# Mutating a nanobody against a DUF1488 protein

The target is a DUF1488 domain-containing protein from Herbaspirillum.

Target sequence: MDIEVMGQYEIVLEAFSNLSNTGWMPFVTIYRGRSSSRRSICVVQRQRVETNLPAHSREQAIEAARAFAAQRIGNGRL

Starting nanobody (VHH), numbered sequentially: QVQLVESGGGVVQPGRSLRLSCAASGSTSSISSMGWYRQAPGKQRELVASISIDSGSTNYADSVKGRFTISRDNSKNTMYLQMNSLKPEDTAVYYCYAEVKVRLRSGGDPPPDYWGQGTQVTVSS

Folding the sequences together gives this model.
């Protein structure tokens, strides 16, 4: 589980082996923080990131999840 | 929509057995595969075992092969994990997970993944 900050957002990046153990499933959760408090609002519920090709490593899956989060935040498609 | 409810977790001594159950309800005809993941404190969630609904093919993590058996009751939409010869390193929260048949996007966000809430297994003397 990797947690990263993008502007006012905190993103949680996860990767799990798929059920056939042939690749990795990328997951993302996005929170919008409130001031300096620990009260954050989940704006994107944990979801699997769909990719054209299965991720062959945990790192590749994490990068796919990161790219998805950056796109959603940049486009305002939250 | 699919709901998954785990049961059967508990505290047991090393060498003992537990049987976990995962009951699926809702739109269960969309499920293509089911499995068990586990997560110990401070560790990554890892695949333990899986079963394909259509083929019955199973998969196991190397650390549990020969000790754990996944099965499914076709009539009840219930998946089981028989855990024999339990070890302290098997201590974790165990999660039921279901994968659906259709993963292709048609222009919208994919549906949420289907996870259970988890059941604690503690192996300690």
């Amino acid at each position: 589980m990797d947690i990263e900050v993008m502007g006012q957002y905190e993103i949680v990046l996860e990767a799990f082996s798929n059920l056939s153990n042939t690749g990795w499933m990328p997951f993302v959760t996005i929170y919008r923080g409130r001031s300096s408090s620990r009260r954050s609002i989940c704006v994107v519920q944990r979801q699997r990131v769909e990719t054209n090709l299965p991720a062959h490593s945990r790192e590749q899956a994490i990068e796919a999840a990161r790219a998805f989060a950056a796109q959603r935040i940049g486009n305002g498609r939250l | 929509q699919v709901q998954l409810v785990e049961s059967g977790g508990g505290v047991v001594q090393p060498g003992r057995s537990l049987r976990l159950s995962c009951a699926a309800s809702g739109s269960t005809s969309s499920i293509s595969s089911m499995g068990w993941y586990r997560q110990a404190p401070g560790k990554q969630r890892e695949l333990v075992a899986s079963i394909s609904i259509d083929s019955g093919s199973t998969n196991y993590a190397d650390s549990v092969k020969g000790r754990f058996t996944i099965s499914r009751d076709n009539s009840k939409n219930t998946m089981y994990l028989q855990m024999n010869s339990l070890k302290p390193e098997d201590t974790a929260v165990y999660y039921c997970y279901a994968e659906v048949k259709v993963r292709l996007r048609s222009g919208g966000d994919p549906p949420p993944d289907y996870w259970g809430q988890g059941t604690q297994v503690t192996v300690s003397s």

All structures and mutation effects described here are computed predictions, not measurements.

## Variant 1

What does R105M, in the nanobody's CDR3, do?

Prediction: It is tolerated, with about no change, and the starting design remains the parent. Neither arginine nor methionine contacts the target steadily, which may explain why the charge is dispensable.

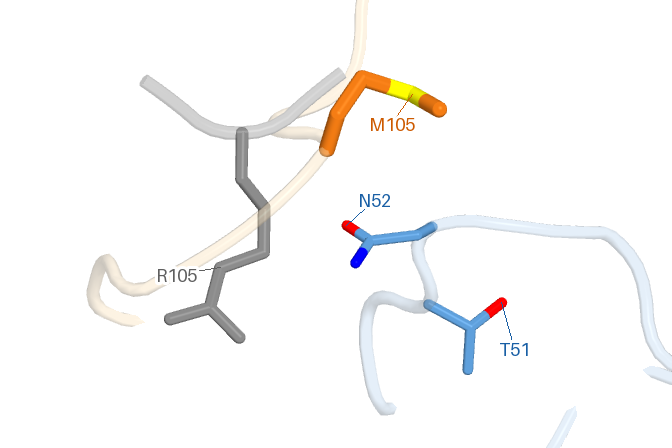
R105M near target T51 and N52, with the old side chain gray, the new one orange and target residues blue. Throughout, dashed lines are the polar contacts of just the one model drawn; some don't hold up in repeat predictions, and the text doesn't count them.

## Variant 2

How does the nanobody fare with G35S in CDR1 plus R103M and P110V in CDR3?

Prediction: Binding is expected to diminish sharply, and the parent stays. In the parent, G35 grazes target L19, P110 rests against target E50, and R103 forms a salt bridge with E50. Methionine cannot make that bridge, and serine may crowd L19, but the variant has no reliable pose and no single mutation can be blamed.

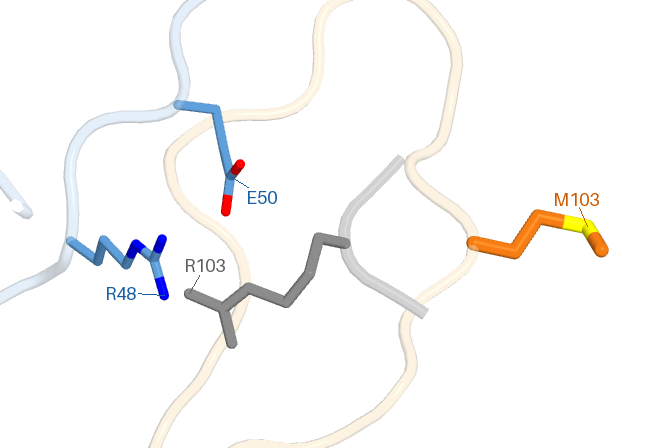
R103M overlaid on the parent's pose, with target R48 and E50.

## Variant 3

What follows from S33L in CDR1 with S50W in CDR2?

Prediction: The pair is severely damaging and is dropped. Both serines lie against target L19, and S50 also hydrogen-bonds to its backbone. The model cannot place the variant with confidence. Larger side chains may fill the space L19 needs, and tryptophan lacks the serine's hydroxyl.

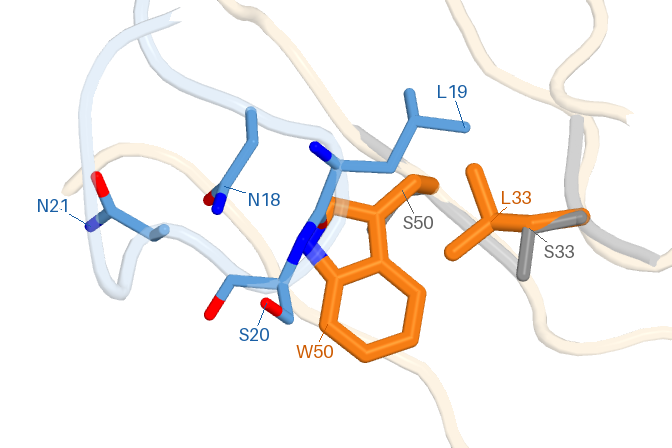
S50W and S33L overlaid on the parent's pose, with target N18, L19, S20 and N21.

## Variant 4

What is the effect of P110I in CDR3?

Prediction: It makes little difference and is not kept. Isoleucine sits against target E50 as proline did, so the ring seems inessential. Nearby, nanobody D113 gains a salt bridge with target R48 but loses its packing against target F27.

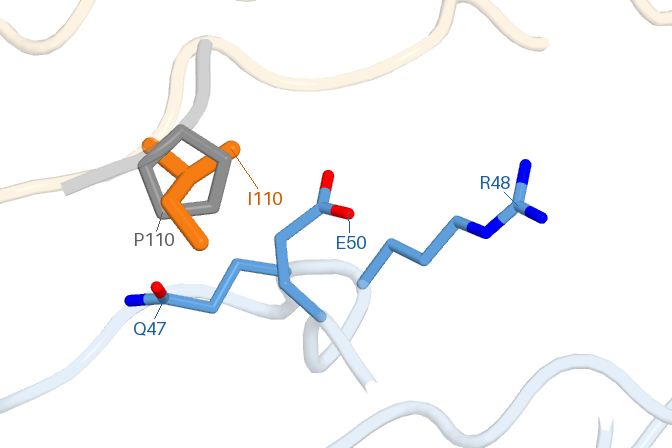
P110I with target Q47, R48 and E50.

## Variant 5

What happens with S55D in CDR2?

Prediction: The mutation is neutral, leaving the parent unchanged. Neither residue has a lasting contact with the target, so the added negative charge probably finds nothing to attract or repel.

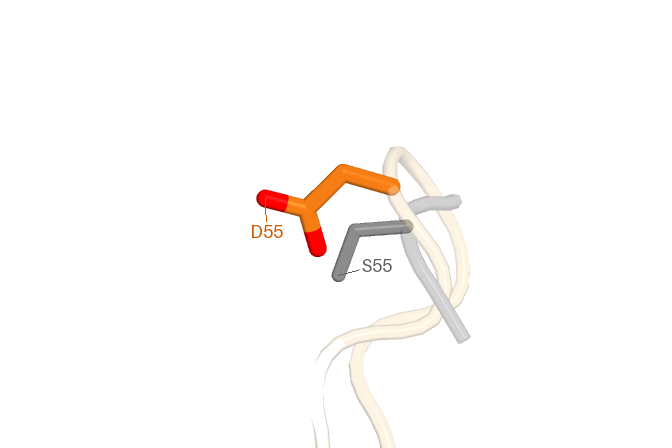
S55D, with no target residue close enough to be shown.

## Variant 6

How do Y97R, E99S and R103M, all in CDR3, act together?

Prediction: They are expected to diminish binding greatly and are discarded. In the parent, Y97 packs against target L19 and M25, while E99 touches L19 and pairs with target R48. R103 pairs with target E50. No dependable pose emerges. Putting a charge against hydrophobic residues while removing these salt bridges is plausibly costly, though the individual effects cannot be separated.

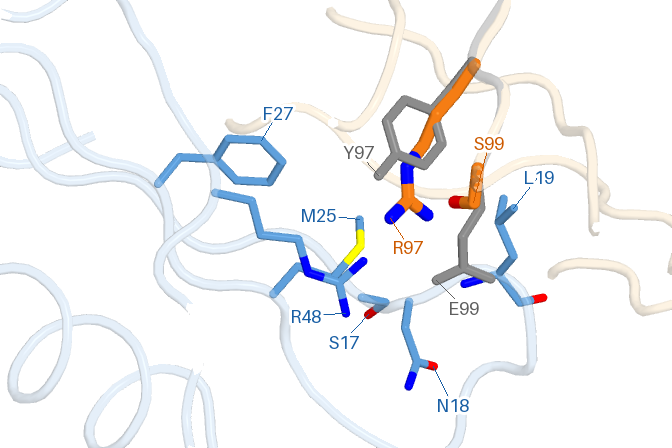
Y97R and E99S overlaid on the parent's pose, with target S17, N18, L19, M25, F27 and R48.

## Variant 7

What comes of S33F in CDR1 with R105K in CDR3?

Prediction: The combination is highly damaging, so the parent stands. The variant's placement is uncertain. Position 105 has no steady contact in the parent and has already tolerated methionine, so suspicion falls on phenylalanine, which is much bulkier than the serine lying against target L19.

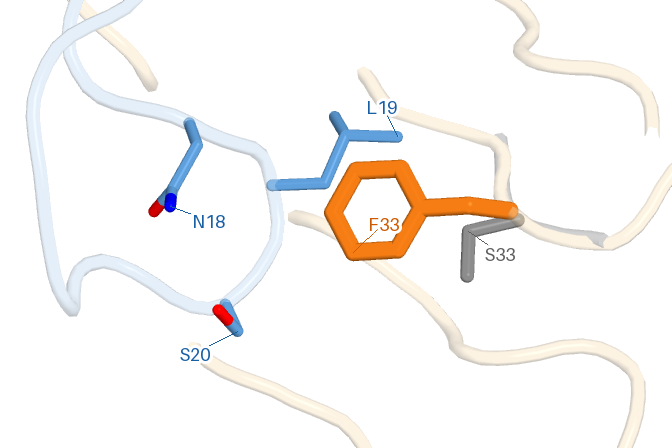
S33F overlaid on the parent's pose, with target N18, L19 and S20.

## Variant 8

What does G35A in CDR1 do alone?

Prediction: It is damaging and is not carried forward. Glycine only brushes target L19, yet adding a methyl group leaves the complex without a trustworthy pose. There may be no room for a side chain here, which would also fit the result with G35S in variant 2.

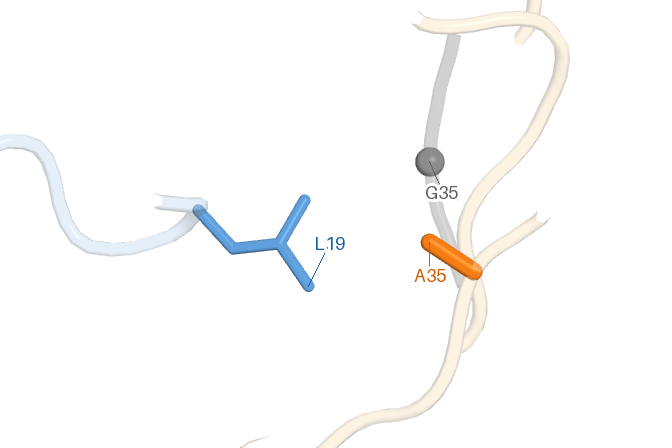
G35A with target L19.

## Variant 9

What results from M34Y in CDR1 with D113Y in CDR3?

Prediction: The pair is tolerated, without enough change to replace the parent. Y34 skims target L19 as methionine did. Y113 keeps the aspartate's packing against target F27 and R48 and adds a hydrogen bond to the R48 backbone. Meanwhile, nanobody R103 loses its salt bridge with target E50, so gains and losses may cancel.

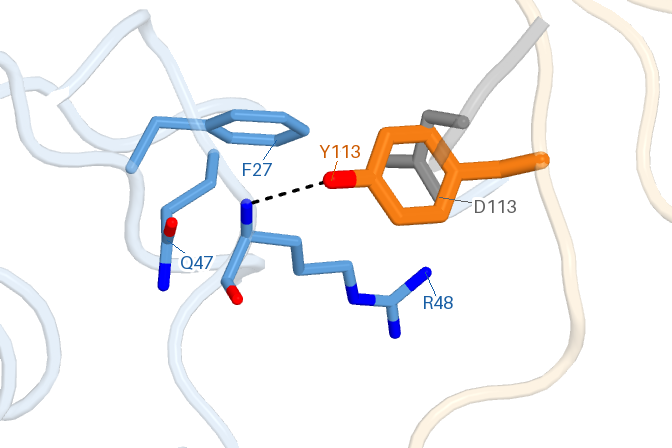
D113Y with target F27, Q47 and R48, the parent overlaid on the variant's pose.

## Variant 10

How does S33G in CDR1 affect the design?

Prediction: It is advantageous, and this variant becomes the parent. Serine pressed against target L19, whereas glycine hardly reaches it, and nanobody Y97 now also contacts target F27. Extra room may let the target settle better, consistent with the poor results of variants carrying leucine or phenylalanine here. Nanobody R103 loses its bridge to target E50, which therefore seems dispensable, and its unfavorable proximity to the like-charged target R48.

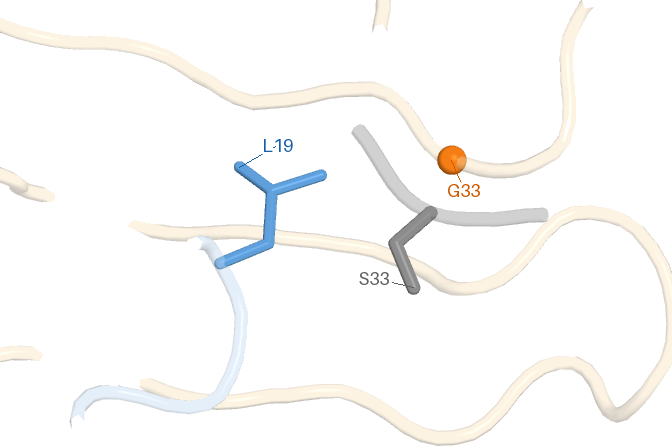
S33G with target L19.

## Variant 11

What does P111F in CDR3 bring?

Prediction: A boost in binding is expected, and F111 joins G33 in the parent. Neither proline nor phenylalanine touches the target consistently, so contacts do not explain the gain. Removing proline's constraint on the loop is one possibility.

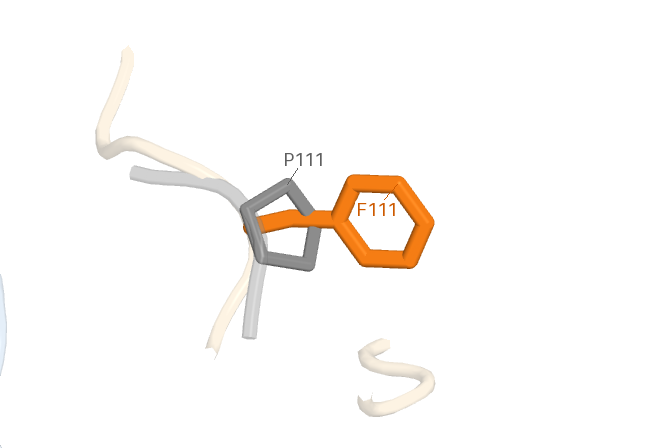
P111F, with no target residue near enough to be shown.

## Variant 12

What happens when M34F in CDR1 accompanies S50I in CDR2?

Prediction: The damage is large, and both are dropped. No convincing pose is found. M34 has only a glancing contact with target L19 and accepted tyrosine in variant 9. The likelier cause is S50I, since isoleucine adds bulk beside L19 and cannot reproduce serine's side-chain hydrogen bond to its backbone.

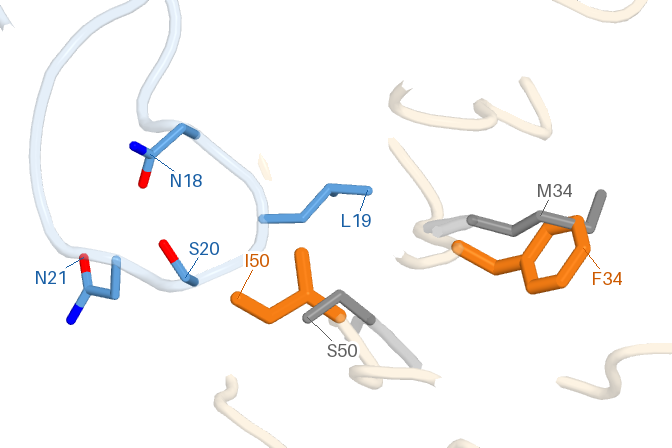
S50I and M34F with target N18, L19, S20 and N21.

## Variant 13

What is the effect of P110F in CDR3?

Prediction: It is expected to diminish binding steeply, and the parent is retained. Proline lightly touches target Q47, R48 and E50, while phenylalanine grazes only E50. So small a contact change hardly explains the loss, although the large ring may fit poorly in the loop as it stands.

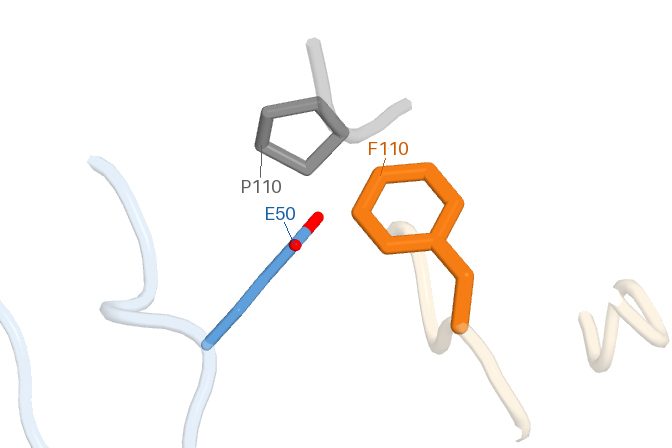
P110F with target E50, the parent overlaid on the variant's pose.

## Variant 14

How does S50I in CDR2 fare alongside D113Y in CDR3?

Prediction: The pair is strongly damaging and is set aside. The variant lacks a credible pose. D113 only brushes target F27 in this parent, and tyrosine was tolerated there in variant 9. Suspicion again falls on losing the hydrogen bond from S50 to target L19, although S50I is never tested alone.

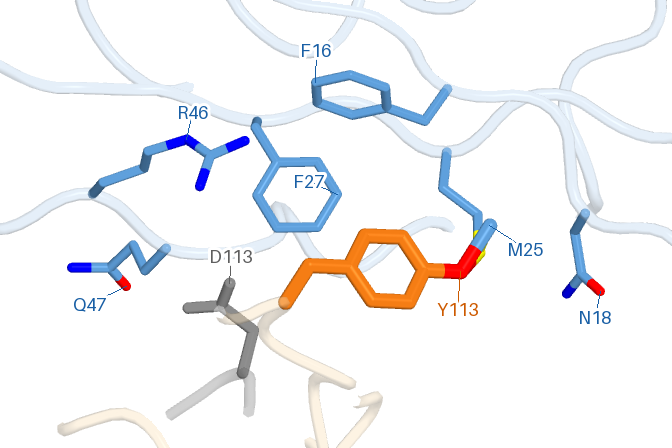
D113Y with target F16, N18, M25, F27, R46 and Q47.

## Variant 15

What do P110F and D113G, both in CDR3, do together?

Prediction: They are advantageous, and both enter the parent. F110 now packs against target E50, which proline only grazed. G113 lightly touches target R48 as well as F27, and nanobody F111 gains a backbone hydrogen bond to R48. Only D113G distinguishes this from variant 13, so glycine rescues the F110 design, perhaps by letting the loop bend toward the target. Its effect without F110 is unknown.

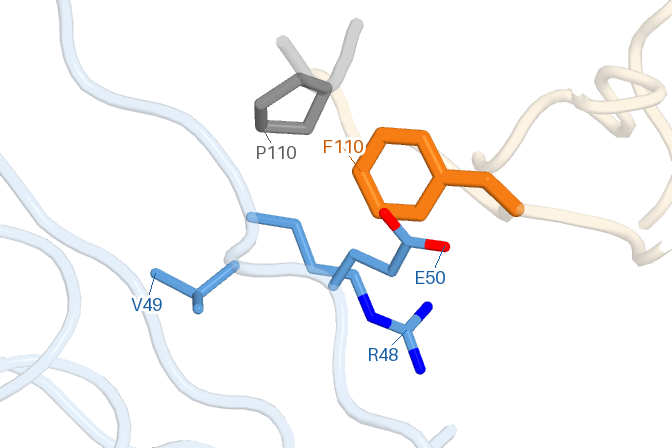
P110F with target R48, V49 and E50, the parent overlaid on the variant's pose.

## Variant 16

What follows from L104V, F110H and F111T in CDR3?

Prediction: The trio is expected to boost binding and is carried forward. V104 gives up leucine's faint contact with target E50, while H110 preserves the packing against it. T111 keeps the backbone hydrogen bond to target R48, adds one to E50, and also bonds to R48 through its side chain. Polar residues plausibly suit this charged patch better than phenylalanines, but no mutation can be credited individually.

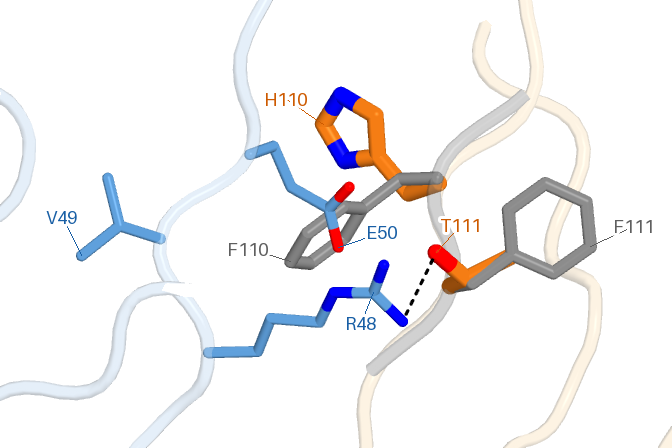
F111T and F110H with target R48, V49 and E50.

## What the predictions favor

Variant 16 is the best design overall, carrying S33G, L104V, P110H, P111T and D113G. It is predicted to bind far better than the starting nanobody, with a confidently modelled interface.

Final sequence: QVQLVESGGGVVQPGRSLRLSCAASGSTSSISGMGWYRQAPGKQRELVASISIDSGSTNYADSVKGRFTISRDNSKNTMYLQMNSLKPEDTAVYYCYAEVKVRVRSGGDHTPGYWGQGTQVTVSS

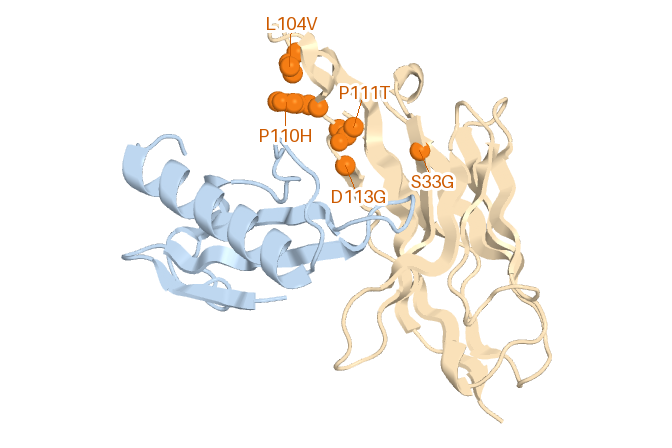
The final complex, with the target pale blue, the nanobody pale orange and side chains that differ from the start as orange spheres.

The predictions favor a snug pocket for target L19, lined by nanobody Y37, L47, S50, Y97 and E99, with glycines at 33 and 35 apparently leaving room. Nanobody Y37 and S50 supply hydroxyls that bond to the target backbone at S17 and L19. Aromatic side chains cover the neighboring hydrophobic surface: Y97 meets target M25 and F27, and W115 meets target F16, F27 and R46. Nanobody R45 also packs against F16, and Q44 hydrogen-bonds to target R58, although these framework contacts are not tested by mutation.

At target R48 and E50, the favored arrangement is an acidic nanobody E99 to pair with R48, H110 against E50, and a small polar T111 for hydrogen bonds, with glycine at 113. Nanobody positions 55 and 105 appear permissive.

The predictions argue against added bulk at nanobody positions 33, 35 and 50, against changing Y97, E99 and R103 together, and against phenylalanine at 110 while aspartate remains at 113.